Researcher: The target is an SDR family NAD(P)-dependent oxidoreductase from Alphaproteobacteria, possibly just one domain: MSLFDLTGKVALLTGASKGMGLAMATALADHGATVVISARKQEALDTAAAGINARGKGTAYAVSCNVGDKDQLQALVDKTHALAGPIDIVIGNAGGQSLLRENLKNRR

The starting binder is a nanobody: QVQLVESGGGLVQPRGSLRLSCAASGFTSSIQAVSWYRQAPGKEREMVSTINIETGRTNYSDSVKGRFTISRDNAKNTVYLHMNSLKPEDTAVYYCNAVLRYDDPWGQGTQVTVSS

Predicted structure:
Amino acid sequence: MSLFDLTGKVALLTGASKGMGLAMATALADHGATVVISARKQEALDTAAAGINARGKGTAYAVSCNVGDKDQLQALVDKTHALAGPIDIVIGNAGGQSLLRENLKNRR
Amino acid sequence: QVQLVESGGGLVQPRGSLRLSCAASGFTSSIQAVSWYRQAPGKEREMVSTINIETGRTNYSDSVKGRFTISRDNAKNTVYLHMNSLKPEDTAVYYCNAVLRYDDPWGQGTQVTVSS
Repeated sequence: MSLFDLTGKVALLTGASKGMGLAMATALADHGATVVISARKQEALDTAAAGINARGKGTAYAVSCNVGDKDQLQALVDKTHALAGPIDIVIGNAGGQSLLRENLKNRR
Repeated sequence: QVQLVESGGGLVQPRGSLRLSCAASGFTSSIQAVSWYRQAPGKEREMVSTINIETGRTNYSDSVKGRFTISRDNAKNTVYLHMNSLKPEDTAVYYCNAVLRYDDPWGQGTQVTVSS
């Protein structure tokens, strides 16, 4: 068993359609995590999620969100829970990280 | 598009049971997950339970764990909420919601009333 086995863990990553966010999402999924990746544009997210899923090591879902919009952040958290379950890991790569963390505290 | 219709609500005594149904129609193969929410008068809508349609994984809010069970019948495109040990605080309109790639349809709601 790997020390970094994330099987059964759920990660939510914002700003994750490219760059550092995508690299982190990919690494988490490669260790068995279910990742929900988010950014503003759905088509870029779909491409990123397909790339992660094609690796066959973890699972990725794509959910668009404007992290500066409180209602969209609430919907992102709700959809993550519906798709993947309670969130274990949160990685914010865009603005609105404070609002996202507050939303997650209120749902616990 | 996807349409959701809830049914099975009604009046029940405390400690009673009900089974709610959420029937999906339309392009149902696109549904990734189904959730039950509830809203009591003067309160915010809250999540009750979820099921991932692909994996069968279920989750429950703390207020209903051990009393409610979510399940699915893939052949009928229907998700059920089995509610046991009902309490007056479970009184609410219950809504189902589906997660799709481009749409989040909601049902119209079904009233559950728990009173002695």

Where does it sit?

Modeller: Mainly on the target helix spanning D78 to A84. Binder Q32, A33, T50 and V99 cover target A82 and L83, while binder N59 meets target H81. Binder N52 hydrogen-bonds to target Y61 and the L83 backbone, and binder R57 to the target's A84 backbone. In CDR3, R101 and D104 form salt bridges with target D46 and K79, respectively.

Numbering is sequential along each chain, without an antibody scheme. All structures and changes in binding here are computed, not measured.

Researcher: True or false: N59R, in CDR2, would outperform the starting design in predicted binding.

Modeller: False, it is predicted to underperform. Arginine gives up the contact with target H81 and lies against G85 and P86 in the following loop, while binder Y102 gains contact with target Q42. Leaving H81 may cost more than these additions repay. The start remains our baseline.

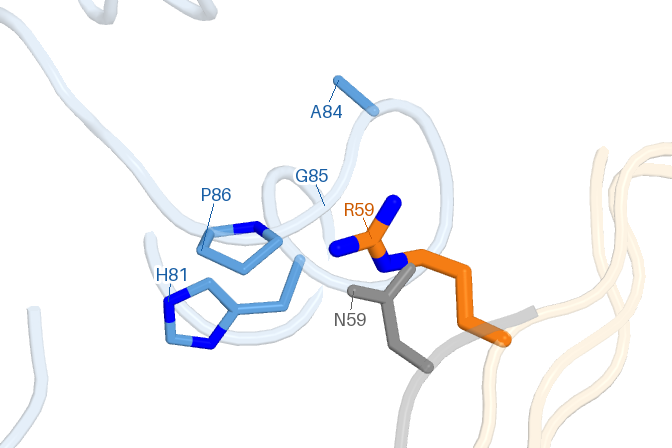
N59R beside target H81, G85 and P86, with the old side chain gray, the new one orange and target residues blue. Each close-up shows one of several predicted models, with close polar atoms joined by dashes; some don't hold up in repeat predictions, and the text doesn't count them.

Researcher: Evaluate the effect of T50G, in CDR2, on affinity.

Modeller: Predicted affinity increases. Threonine's contact with target A82 goes, but the binder's framework engages: Y37 hydrogen-bonds to target D78, and M47 rests against D78 and A82. Removing the side chain probably lets the helix settle closer. T50G joins the baseline.

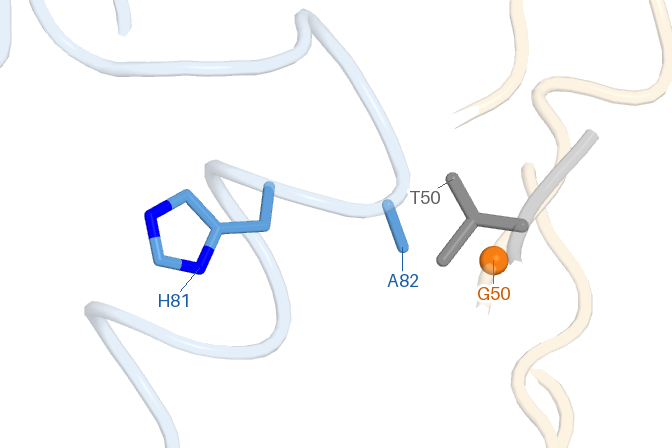
T50G beside target H81 and A82.

Researcher: Tell me what R57H, also in CDR2, does to affinity.

Modeller: It lowers predicted affinity. Arginine lies along target A84 and G85 and hydrogen-bonds to the A84 backbone. Histidine only grazes them, perhaps because it is too short to supply that bond. R57 stays.

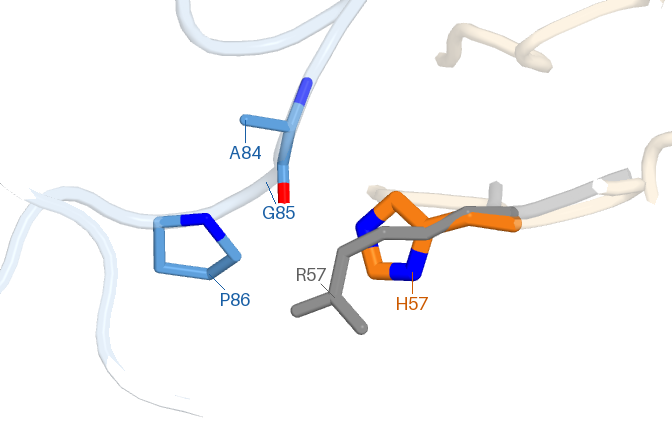
R57H beside target A84, G85 and P86.

Researcher: True or false: the CDR2 pair I51E/R57K would beat the baseline.

Modeller: False, weaker binding is expected. Binder position 51 hardly meets target A82 either way, while lysine loses arginine's hold on A84 and G85. Positive charge alone may be insufficient there, though the glutamate could also be responsible. Neither mutation is kept.

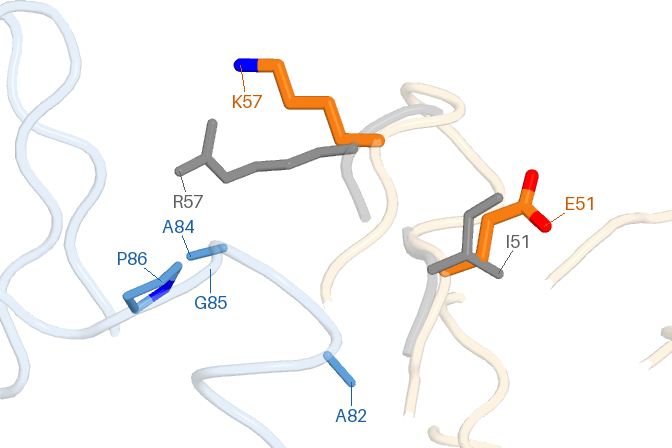
I51E/R57K near target A82, A84 and G85.

Researcher: How does S35D, in CDR1, affect affinity?

Modeller: Predicted affinity falls sharply. Serine only brushes target A82, and with aspartate the binder has no reliable placement. A plausible cause is an unwelcome negative charge near the target's nonpolar A82 and acidic D78. S35 stays.

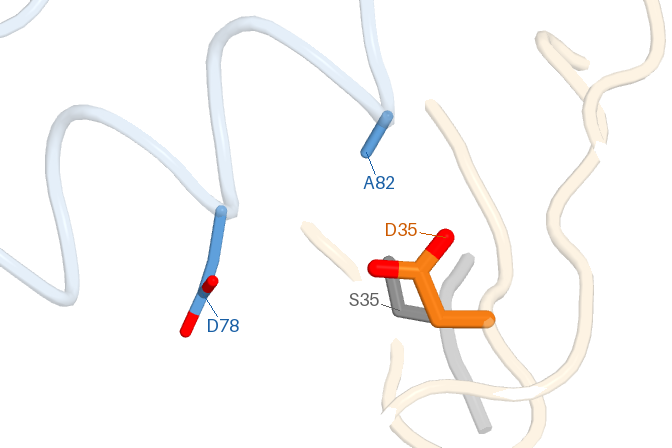
S35D near target D78 and A82.

Researcher: What does R101F, in CDR3, do to affinity?

Modeller: It greatly lowers modelled affinity. Phenylalanine still touches target D46, and its backbone hydrogen-bonds to target Q42, but arginine's salt bridge is gone. A neutral ring appears a poor partner for that carboxylate, so R101 remains.

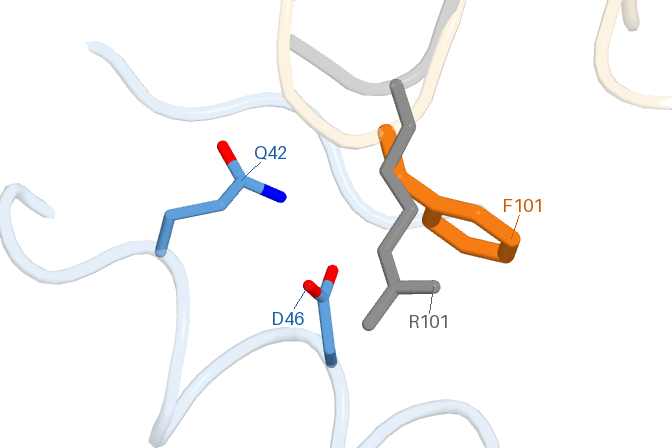
R101F beside target Q42 and D46.

Researcher: True or false: Y102V, next along CDR3, would outperform the baseline.

Modeller: False, the two are predicted to tie. Tyrosine leans on target Q42 and hydrogen-bonds to D46. Valine makes no lasting contact, and binder R101 also loses its packing against D46. The contacts don't explain why these losses are tolerated. The baseline keeps Y102.

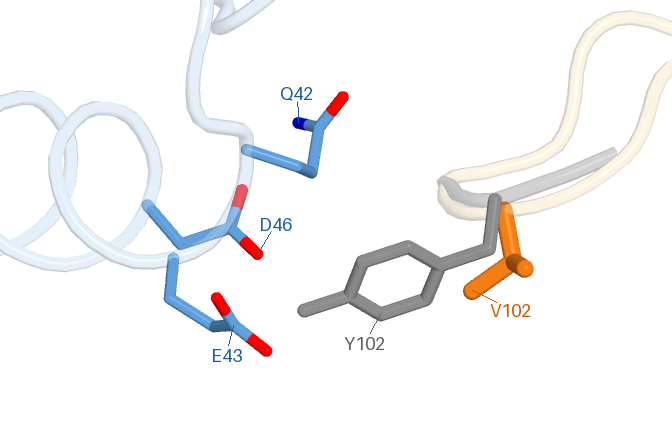
Y102V near target Q42, E43 and D46.

Researcher: Evaluate Q32E/V34M, both in CDR1.

Modeller: Computed affinity increases. Glutamine rests against target L83, whereas glutamate only skims L83 and Y61. Binder position 34 has no persistent target contact before or after. An effect on CDR1's shape is possible, but the contacts offer no clear explanation, and neither mutation can be credited alone. Both enter the baseline.

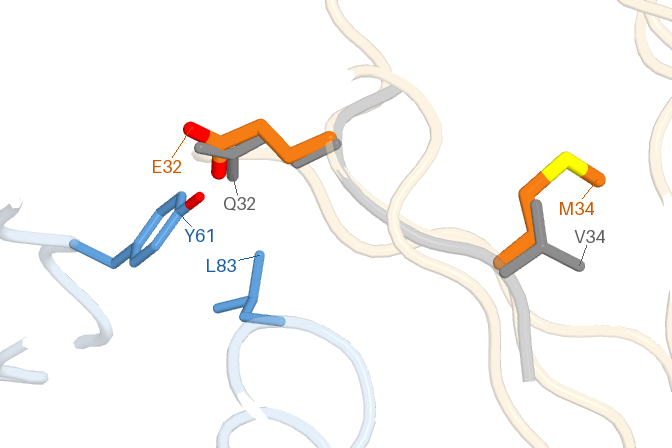
Q32E/V34M with target Y61 and L83.

Researcher: Tell me what G50I/N59Q does to affinity.

Modeller: It lowers predicted affinity severely. In the baseline, binder G50 sits lightly by target A82 and N59 contacts H81, but this design cannot be placed with confidence. Branched isoleucine may crowd the helix, although the pair alone cannot establish that. Both mutations are dropped.

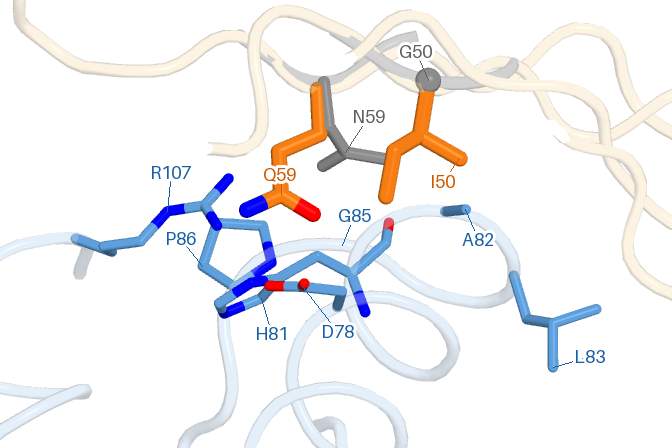
G50I/N59Q laid onto the earlier design's pose, near target D78, H81, A82 and P86.

Researcher: True or false: N52Q/V99Q, spanning CDR2 and CDR3, would improve on the baseline.

Modeller: False, it is expected to bind far more weakly. Binder N52 bonds to target Y61 and the L83 backbone, and V99 nestles against K79 and L83. With the glutamines, no dependable arrangement emerges. Either lengthening the amide or making a hydrophobic contact polar could be to blame. The baseline stands.

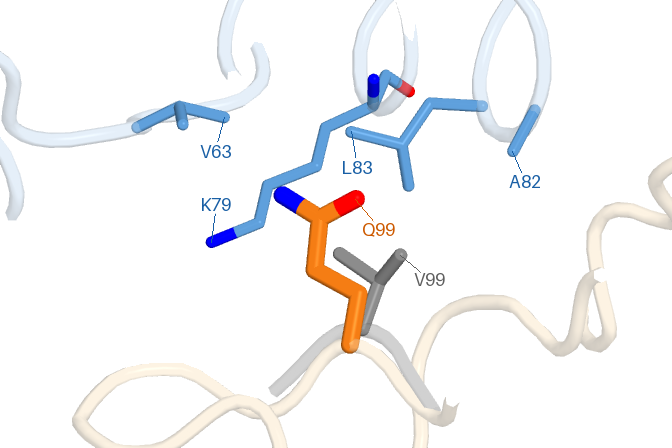
V99Q laid onto the earlier design's pose, near target K79, A82 and L83.

Researcher: Evaluate N59Q on its own.

Modeller: There is no discernible effect on predicted affinity. Glutamine keeps target H81 and adds G85 and P86, but binder R57 loses its hydrogen bond to the A84 backbone, so gain and loss may cancel. N59 stays. This tie also points to G50I as the likely problem in G50I/N59Q.

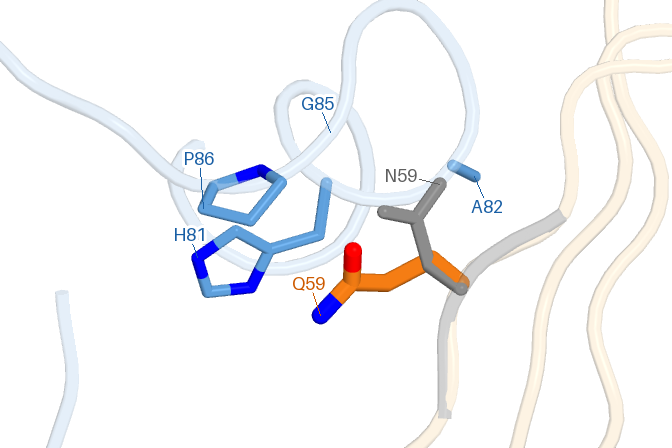
N59Q beside target H81, G85 and P86.

Researcher: And what does N52Q alone do to affinity?

Modeller: It sharply lowers computed affinity. Asparagine's bonds to target Y61 and the L83 backbone give way to an uncertain placement of the whole binder. Glutamine carries the same amide one carbon farther out, suggesting that reach is critical. This could account for the N52Q/V99Q result, leaving V99Q's own effect unknown. N52 is retained.

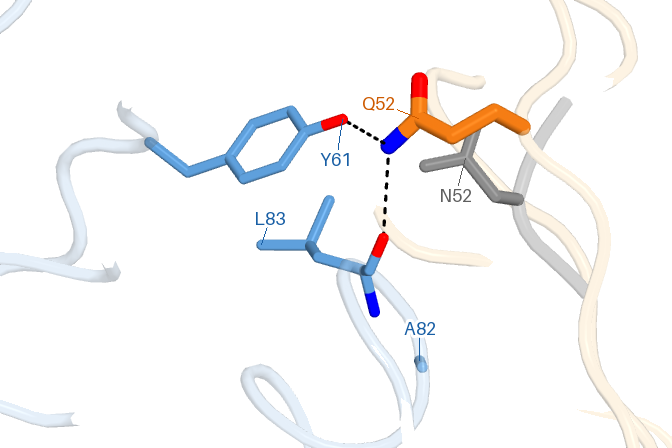
N52Q near target Y61, A82 and L83.

Researcher: True or false: Y102F would outperform the baseline.

Modeller: False, it is predicted to fall far behind. Phenylalanine keeps the contact with target Q42 but lacks the hydroxyl that bonds to D46, and binder D104 loses its salt bridge to target K79. Valine also lacks that hydroxyl and ties, so the lost bridge may be the better explanation. Y102 stays.

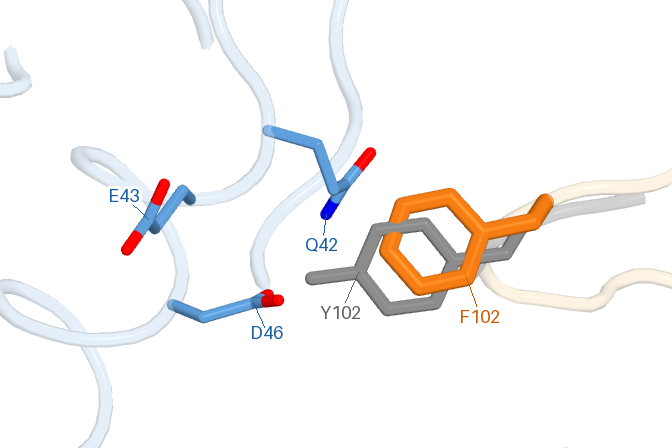
Y102F near target Q42, E43 and D46.

Researcher: Evaluate the effect of N59Y.

Modeller: Predicted affinity increases. Tyrosine retains target H81 and extends over G85 and P86. Binder E32 now rests on target L83, although binder R57 and V99 lose packing against A84 and K79, respectively. Glutamine reaches the same residues and only ties, so a broad aromatic face may suit the histidine and proline rings better. N59Y joins the baseline.

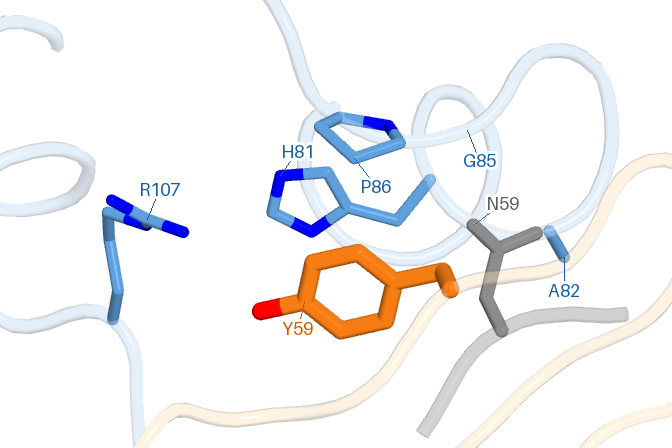
N59Y beside target H81, G85 and P86.

Researcher: Tell me what N52L does to affinity.

Modeller: It lowers modelled affinity drastically. Baseline N52 bonds to target Y61 and the L83 backbone, and also pairs backbone to backbone with A82. The leucine design finds no convincing placement. Leucine is similar in size, but its side chain cannot hydrogen-bond, so this position seems to need polarity as well as the proper length. N52 remains.

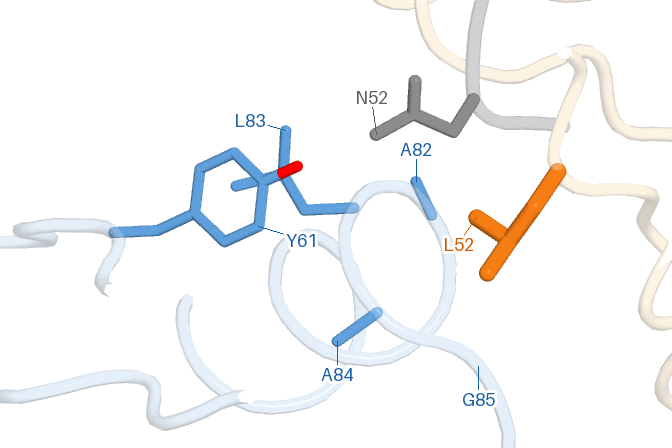
N52L near target Y61, A82 and L83.

Researcher: True or false: Y59S would beat the baseline.

Modeller: False, far weaker binding is predicted. Serine hydrogen-bonds to the backbone of target H81 but gives up tyrosine's coverage of H81, G85 and P86. Binder R57 regains packing against target A84, while binder D104 loses its bridge to K79. The new contacts apparently cannot repay those losses, and Y59 stays.

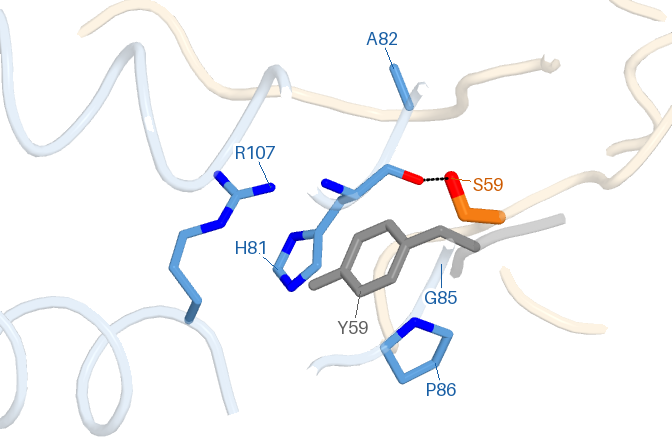
Y59S near target H81, G85 and P86.

Researcher: How does Y102T affect affinity?

Modeller: Predicted affinity is essentially unchanged. Threonine loses tyrosine's contacts with target Q42 and D46, while binder R57 gains contact with target G85. As with valine, a small branched residue is tolerated for reasons the contacts leave unclear. The baseline keeps Y102.

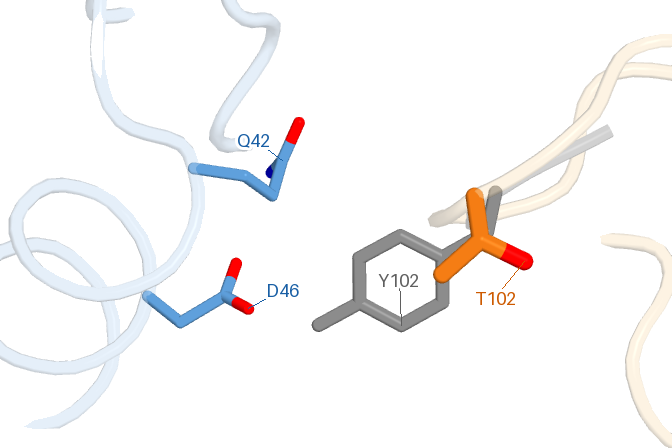
Y102T near target Q42 and D46.

Researcher: Which design comes out best overall?

Modeller: The one carrying Q32E/V34M/T50G/N59Y. It is predicted to bind far better than the start, with a confidently modelled interface.

Its sequence is: QVQLVESGGGLVQPRGSLRLSCAASGFTSSIEAMSWYRQAPGKEREMVSGINIETGRTYYSDSVKGRFTISRDNAKNTVYLHMNSLKPEDTAVYYCNAVLRYDDPWGQGTQVTVSS

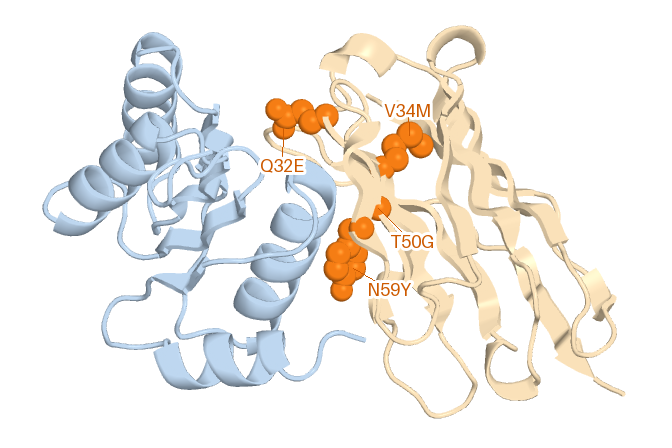
The whole final complex, with the target pale blue, the binder pale orange and side chains that differ from the start as orange spheres.

Researcher: What does this target want from a binder?

Modeller: The predictions favor a close fit around target A82 and L83, covered by the binder's nonpolar A33, M47 and V99. Glycine at binder position 50 appears to leave room for the helix and let framework Y37 reach target D78. In CDR2, they favor asparagine at 52 for target Y61 and the L83 backbone, arginine at 57 for the A84 backbone, and tyrosine at 59 across H81, G85 and P86.

In CDR3, they favor complementary charges: R101 against target D46, and probably D104 against K79, though that evidence is indirect. Binder E32 and M34 are supported only as a pair. Position 102 accepts tyrosine, valine or threonine, but not phenylalanine.

On the binder, the predictions argue against aspartate at 35, probably bulk at 50, a longer or nonpolar side chain at 52, histidine at 57, serine or arginine at 59, and phenylalanine in place of the charge at 101.